Biochemist: The target is the C-terminal domain of Arabidopsis thaliana glutathione S-transferase U8: DPYERAMARFWAKYVDEKVMLAVKKACWGPESEREKEVKEAYEGLKCLEKELGDKLFFGGETIGFVDIAADFIGYWLGIFQEASGVTIMTAEEFPKLQRWSEDFVGNNFIKEVLPPKEKLVAV

The starting minibinder is: MTKKEREFMKLGILLDLYLEFQKFIKAVFEANGGATTFSDDFKEDLRKVYKKYMDKFLEVLAQ

Structural biologist: All structures and binding changes here are computed predictions, not measurements.

Biochemist: Would you keep the Y18Q variant or drop it?

Structural biologist: Either way; predicted binding doesn't shift, so the start remains the running best. Glutamine preserves tyrosine's hydrogen bond to target D71 and its contacts with M20, F72 and W76. The lost bond to the F72 backbone seems dispensable.

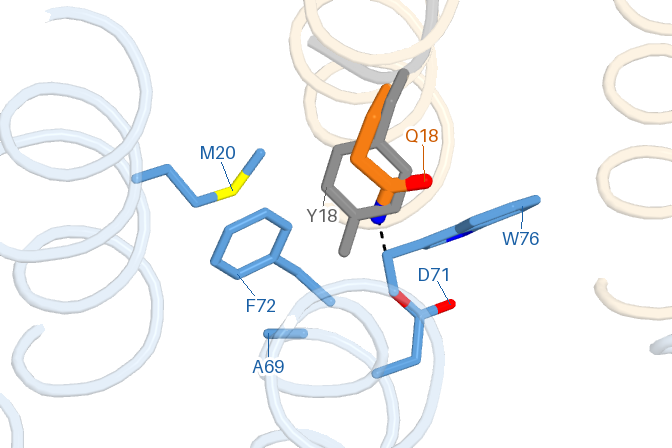
Y18Q with target M20, D71, F72 and W76, showing the old side chain in gray, the new in orange and target residues in blue. Here and below, any dashes link polar atoms that lie close in one sampled model; the text counts only contacts that most of the models share.

Biochemist: Is this binder improved by L19I, L46K and L61W?

Structural biologist: It appears not; predicted binding worsens sharply. The leucines touch target M20, F109, and L120 with V123, respectively. Adding charge or bulk at greasy sites could hurt, but the variant cannot be placed reliably on the target, so the cause is unclear.

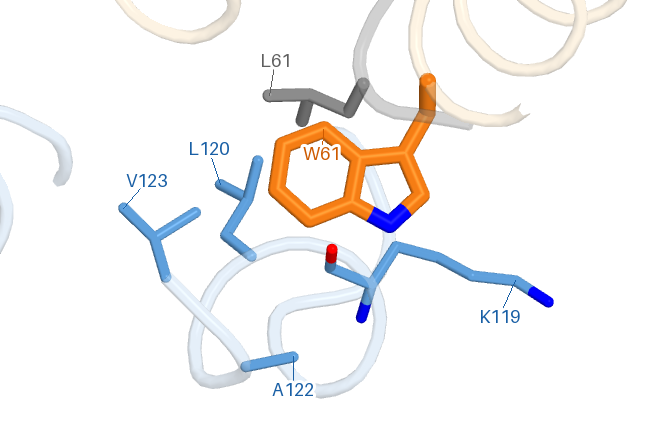
L61W with target K119, L120, A122 and V123.

Biochemist: Assuming the E7Y variant were built, would it beat the running best?

Structural biologist: Most likely, yes, by a large predicted margin, so it carries forward. Glutamate only grazes target V123, whereas tyrosine lies against A83, L120 and V121 and hydrogen-bonds to the L120 backbone. A ring probably suits this nonpolar patch better than a charge does.

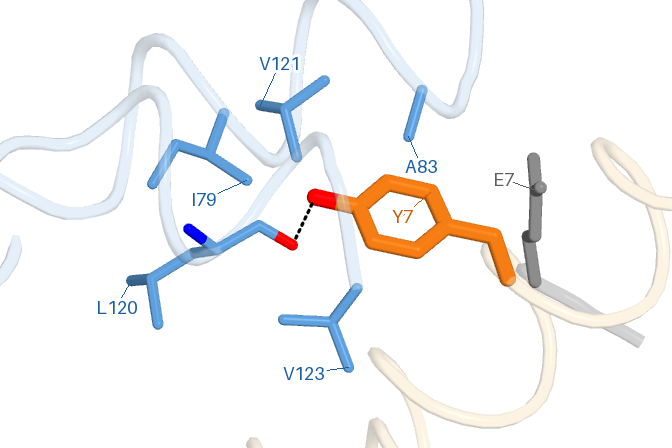
E7Y with target A83, L120, V121 and V123.

Biochemist: Is Y18L an improvement over the running best?

Structural biologist: No, it's a predicted step backward. Leucine touches target W76 and F80 but gives up M20 and the hydrogen bonds to D71 and F72. Since glutamine holds the D71 bond without penalty, losing it may be the cost in this background.

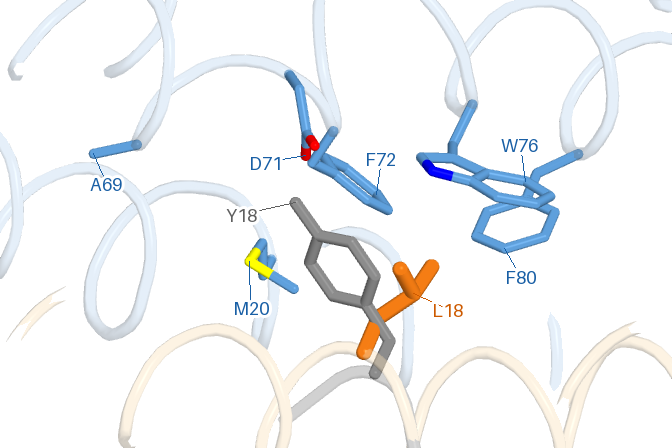
Y18L with target M20, D71, F72, W76 and F80.

Biochemist: Would you keep or drop Y18L combined with V28A and F38L?

Structural biologist: Keep it; predicted binding improves, making this the running best. Binder L18 sits among target F72, W76 and F80, while binder F21 now reaches D71. Position 28 has no steady contact before or after, and L38 covers target I63, G64, F65 and I68 just as phenylalanine does. Y18L alone hurts, so one or both companions presumably compensate, though the contacts don't show how.

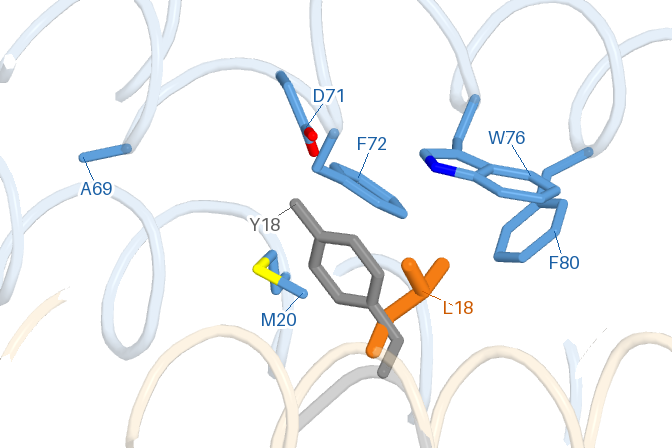
Y18L with target D71, F72, W76 and F80.

Biochemist: Is the binder improved by T36V?

Structural biologist: It appears not; the prediction hardly changes, and threonine stays. Both residues rest against target E4 and bond to F65 backbone to backbone, an interaction that needs no hydroxyl on this loop side chain.

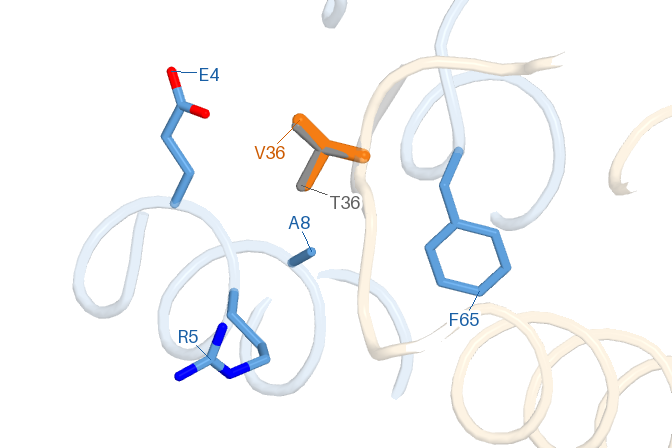
T36V with target E4, R5, A8 and F65.

Biochemist: If a variant with K4F, Y7D and L15W were built, would it beat the running best?

Structural biologist: Probably not; it is predicted to fall short. Tryptophan adds target M20 and V23 to leucine's contacts, but binder F8 loses target C27 and its backbone bond to W28. Aspartate at 7 lets go of target A83, and position 4 stays unengaged. Crowding, the lost tyrosine or both may be responsible.

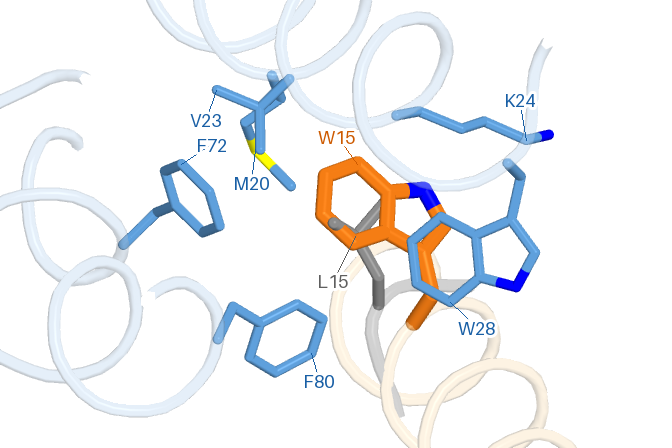
L15W with target M20, V23, K24, W28, F72 and F80.

Biochemist: Is the round with K26R, A35S and L58Y an improvement?

Structural biologist: No, it's modelled as on par and isn't carried forward. Arginine repeats lysine's salt bridge to target D16 and contact with A12. Serine, like alanine, only brushes target F65, and tyrosine meets L120 more fully without evident benefit.

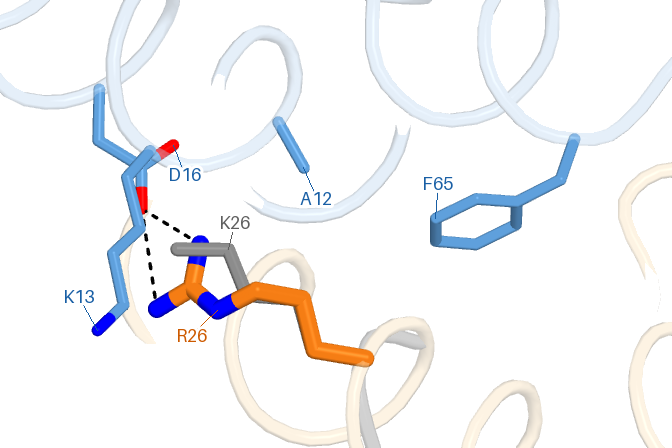
K26R with target A12, K13, D16 and F65.

Biochemist: Would you keep or drop the variant with E30V, R47E and Y50F?

Structural biologist: Drop it; predicted binding suffers. Valine removes the salt bridge to target R9, and glutamate at 47 puts a like charge beside former partner E112. Phenylalanine keeps the nonpolar contacts but cannot hydrogen-bond to target D71. Any of these losses could contribute.

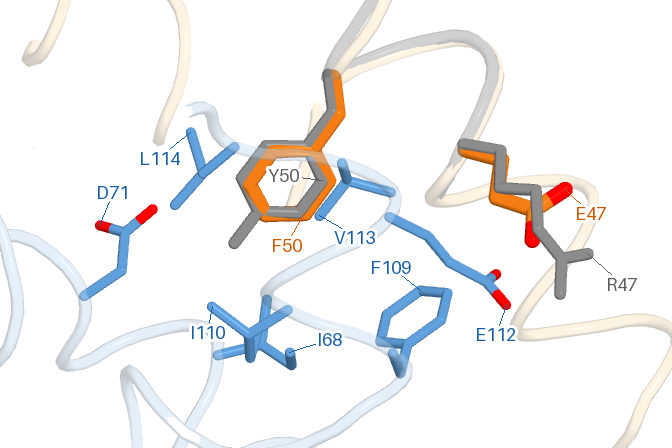
Y50F and R47E with target D71, F109, E112, V113 and L114.

Biochemist: Is the binder improved by G34D, T36V and M54K?

Structural biologist: It appears not; computed binding worsens. The contacts don't explain it: aspartate gains a salt bridge to target R9, and lysine still touches P115. T36V alone is neutral, so I suspect the loss of a flexible loop glycine or the new charge beside proline.

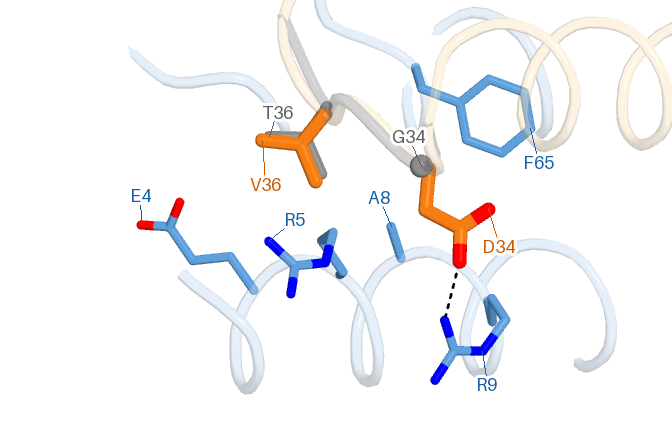
T36V and G34D with target E4, R5, R9 and F65.

Biochemist: Would a binder built with L19M, Q22Y and G33W beat the running best?

Structural biologist: Probably not; they're predicted to be even, so nothing is adopted. Methionine retains target M20 and L21, and tryptophan merely skims R5. Tyrosine trades glutamine's hydrogen bonds to target D16 and the A69 backbone for bonds to D71 and the F72 backbone, perhaps an equal exchange.

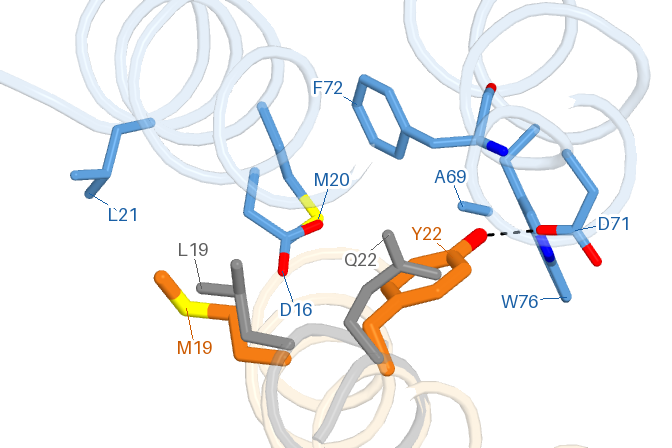
Q22Y and L19M with target D16, M20, L21, D71 and F72.

Biochemist: Is the variant with L15V, L46R and Y50F an improvement?

Structural biologist: No, it's a large predicted step backward. The shorter valine no longer reaches target F72. Arginine leaves target F109 for a salt bridge with D71, while position 50 loses its hydrogen bond to that aspartate. The bridge apparently cannot repay the disrupted packing, though no single mutation can be blamed.

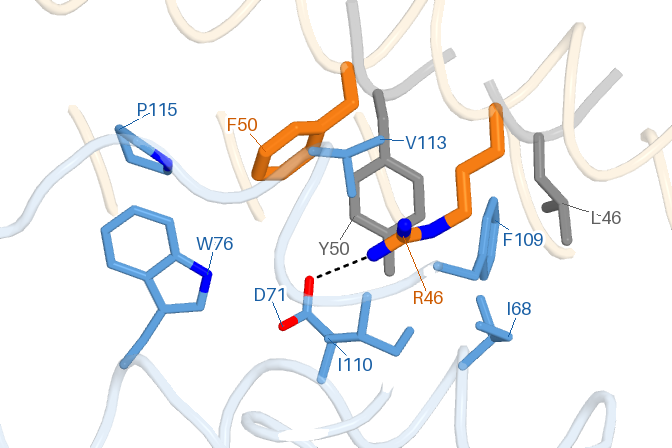
Y50F and L46R with target I68, D71, W76, F109 and V113.

Biochemist: Would you keep the L14V variant or drop it?

Structural biologist: Keep it; predicted binding improves, and it becomes the running best. Both side chains touch target W76 from the first helix, and binder L58 now settles against target L120. The smaller residue may let the second helix sit more snugly, but that is an inference.

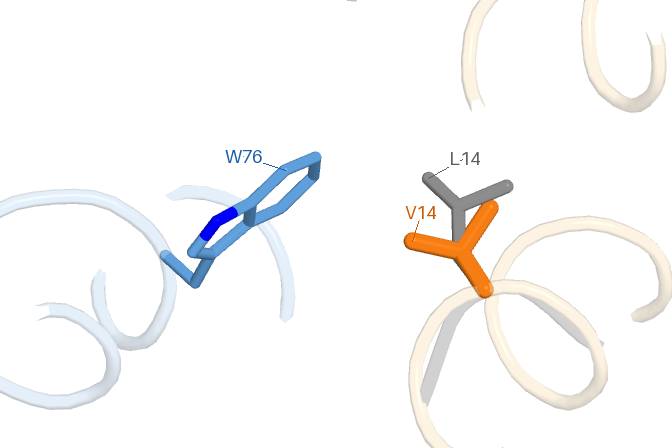
L14V with target W76.

Biochemist: Is this binder improved by F29M, L38M and L61M?

Structural biologist: It appears not; predicted binding is far worse. Position 29 keeps target F65 but loses R5, A8 and R9. Position 38 exchanges target F65 for F109, and position 61 loses L120. Flexible methionines probably fit these surfaces less well than a flat ring and branched leucines, though their effects aren't separated.

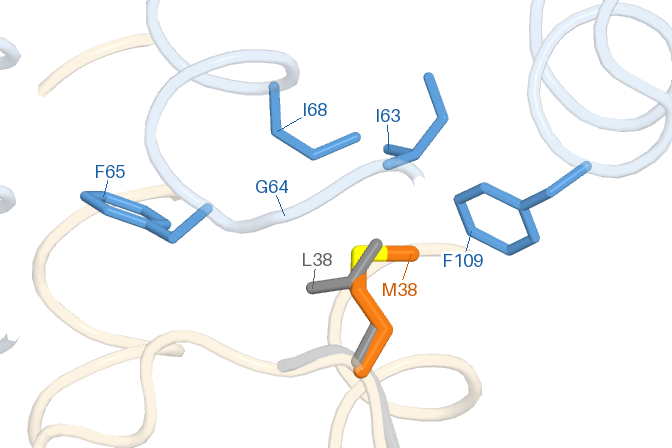
L38M with target I63, G64, F65, I68 and F109.

Biochemist: Assuming Y50L were built, would it beat the running best?

Structural biologist: Probably not; it is expected to fall short. From the second helix, tyrosine spans target I68, V113 and L114 and hydrogen-bonds to D71. Leucine reaches only F109 and V113, suggesting that the ring, its hydroxyl or both matter.

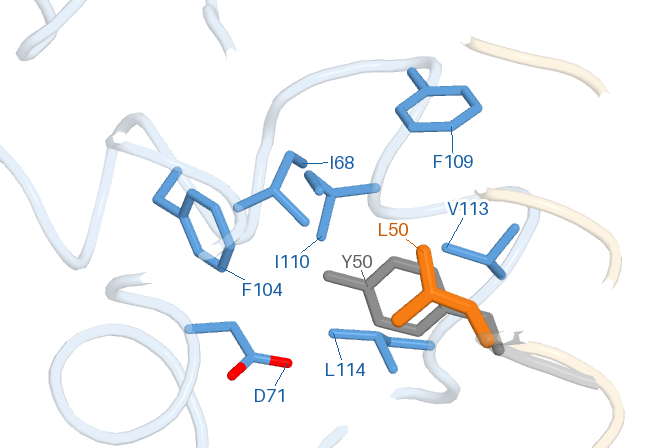
Y50L with target I68, D71, F109, V113 and L114.

Biochemist: Is Y7W an improvement over the running best?

Structural biologist: No, it's on par in the predictions, so tyrosine stays. Tryptophan holds target V121 but loses A83, and binder L58 slips off target L120. This site seems to accept either aromatic residue.

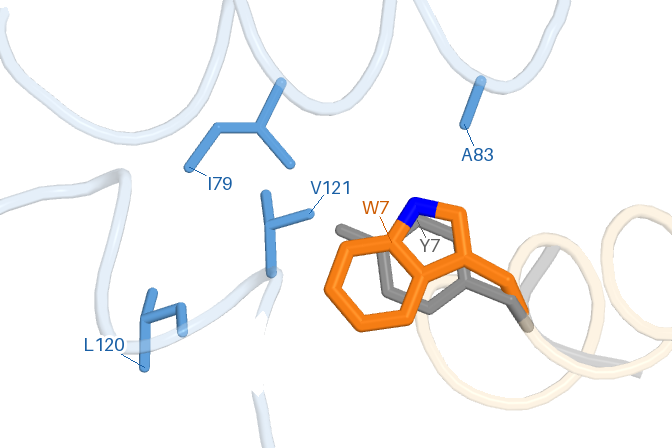
Y7W with target I79, A83, L120 and V121.

Biochemist: Would you keep or drop the binder mutation D16E?

Structural biologist: Either way; modelled binding doesn't shift, and aspartate stays. Both acids form a salt bridge with target K24, whose flexible side chain probably accommodates the difference in length.

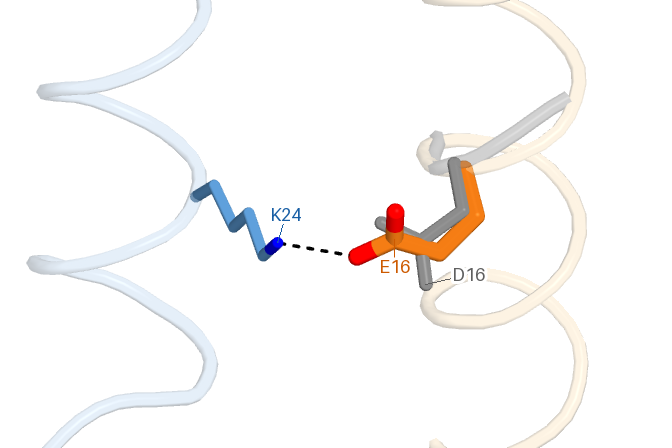
Binder D16E with target K24.

Biochemist: Which design is best overall?

Structural biologist: The one carrying E7Y, L14V, Y18L, V28A and F38L, which has a confidently modelled interface and is predicted to bind far better than the start: MTKKERYFMKLGIVLDLLLEFQKFIKAAFEANGGATTLSDDFKEDLRKVYKKYMDKFLEVLAQ

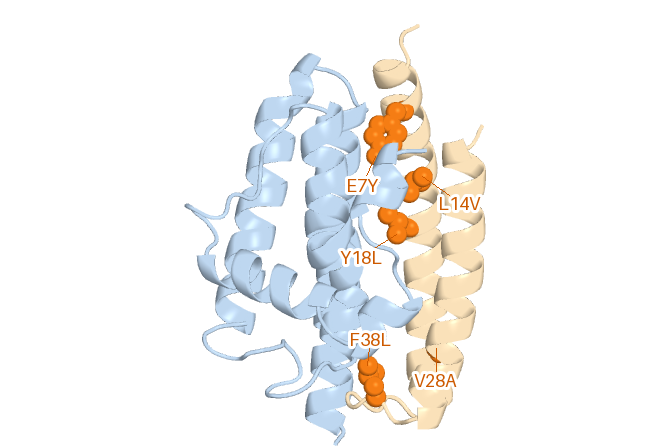
The final complex, with the target pale blue, the binder pale orange and side chains that differ from the start as orange spheres.

Biochemist: What does this target want from a binder?

Structural biologist: The predictions favor two helices with well-fitted nonpolar side chains. On the first, they favor an aromatic at 7 against target A83 and V121, and valine over leucine at 14 beside target W76. Binder F8, L11 and L15 gather around target W28, while leucine at 18 is favored only in the company of V28A and F38L. On the second, they favor tyrosine at 50, bonded to target D71.

Evidence from combined mutations is less direct, but supports keeping binder F29 and L38 against target F65, and leucines at 15, 46 and 61. The best design also pairs acids at 16 and 30 with target K24 and R9, and bases at 26 and 47 with target D16 and E112.

The predictions argue against an acid at 7 or 47, a positive charge at 46, replacing tyrosine at 50, and swapping several fitted side chains for methionine. An added salt bridge or bulkier residue does not by itself make a better predicted interface.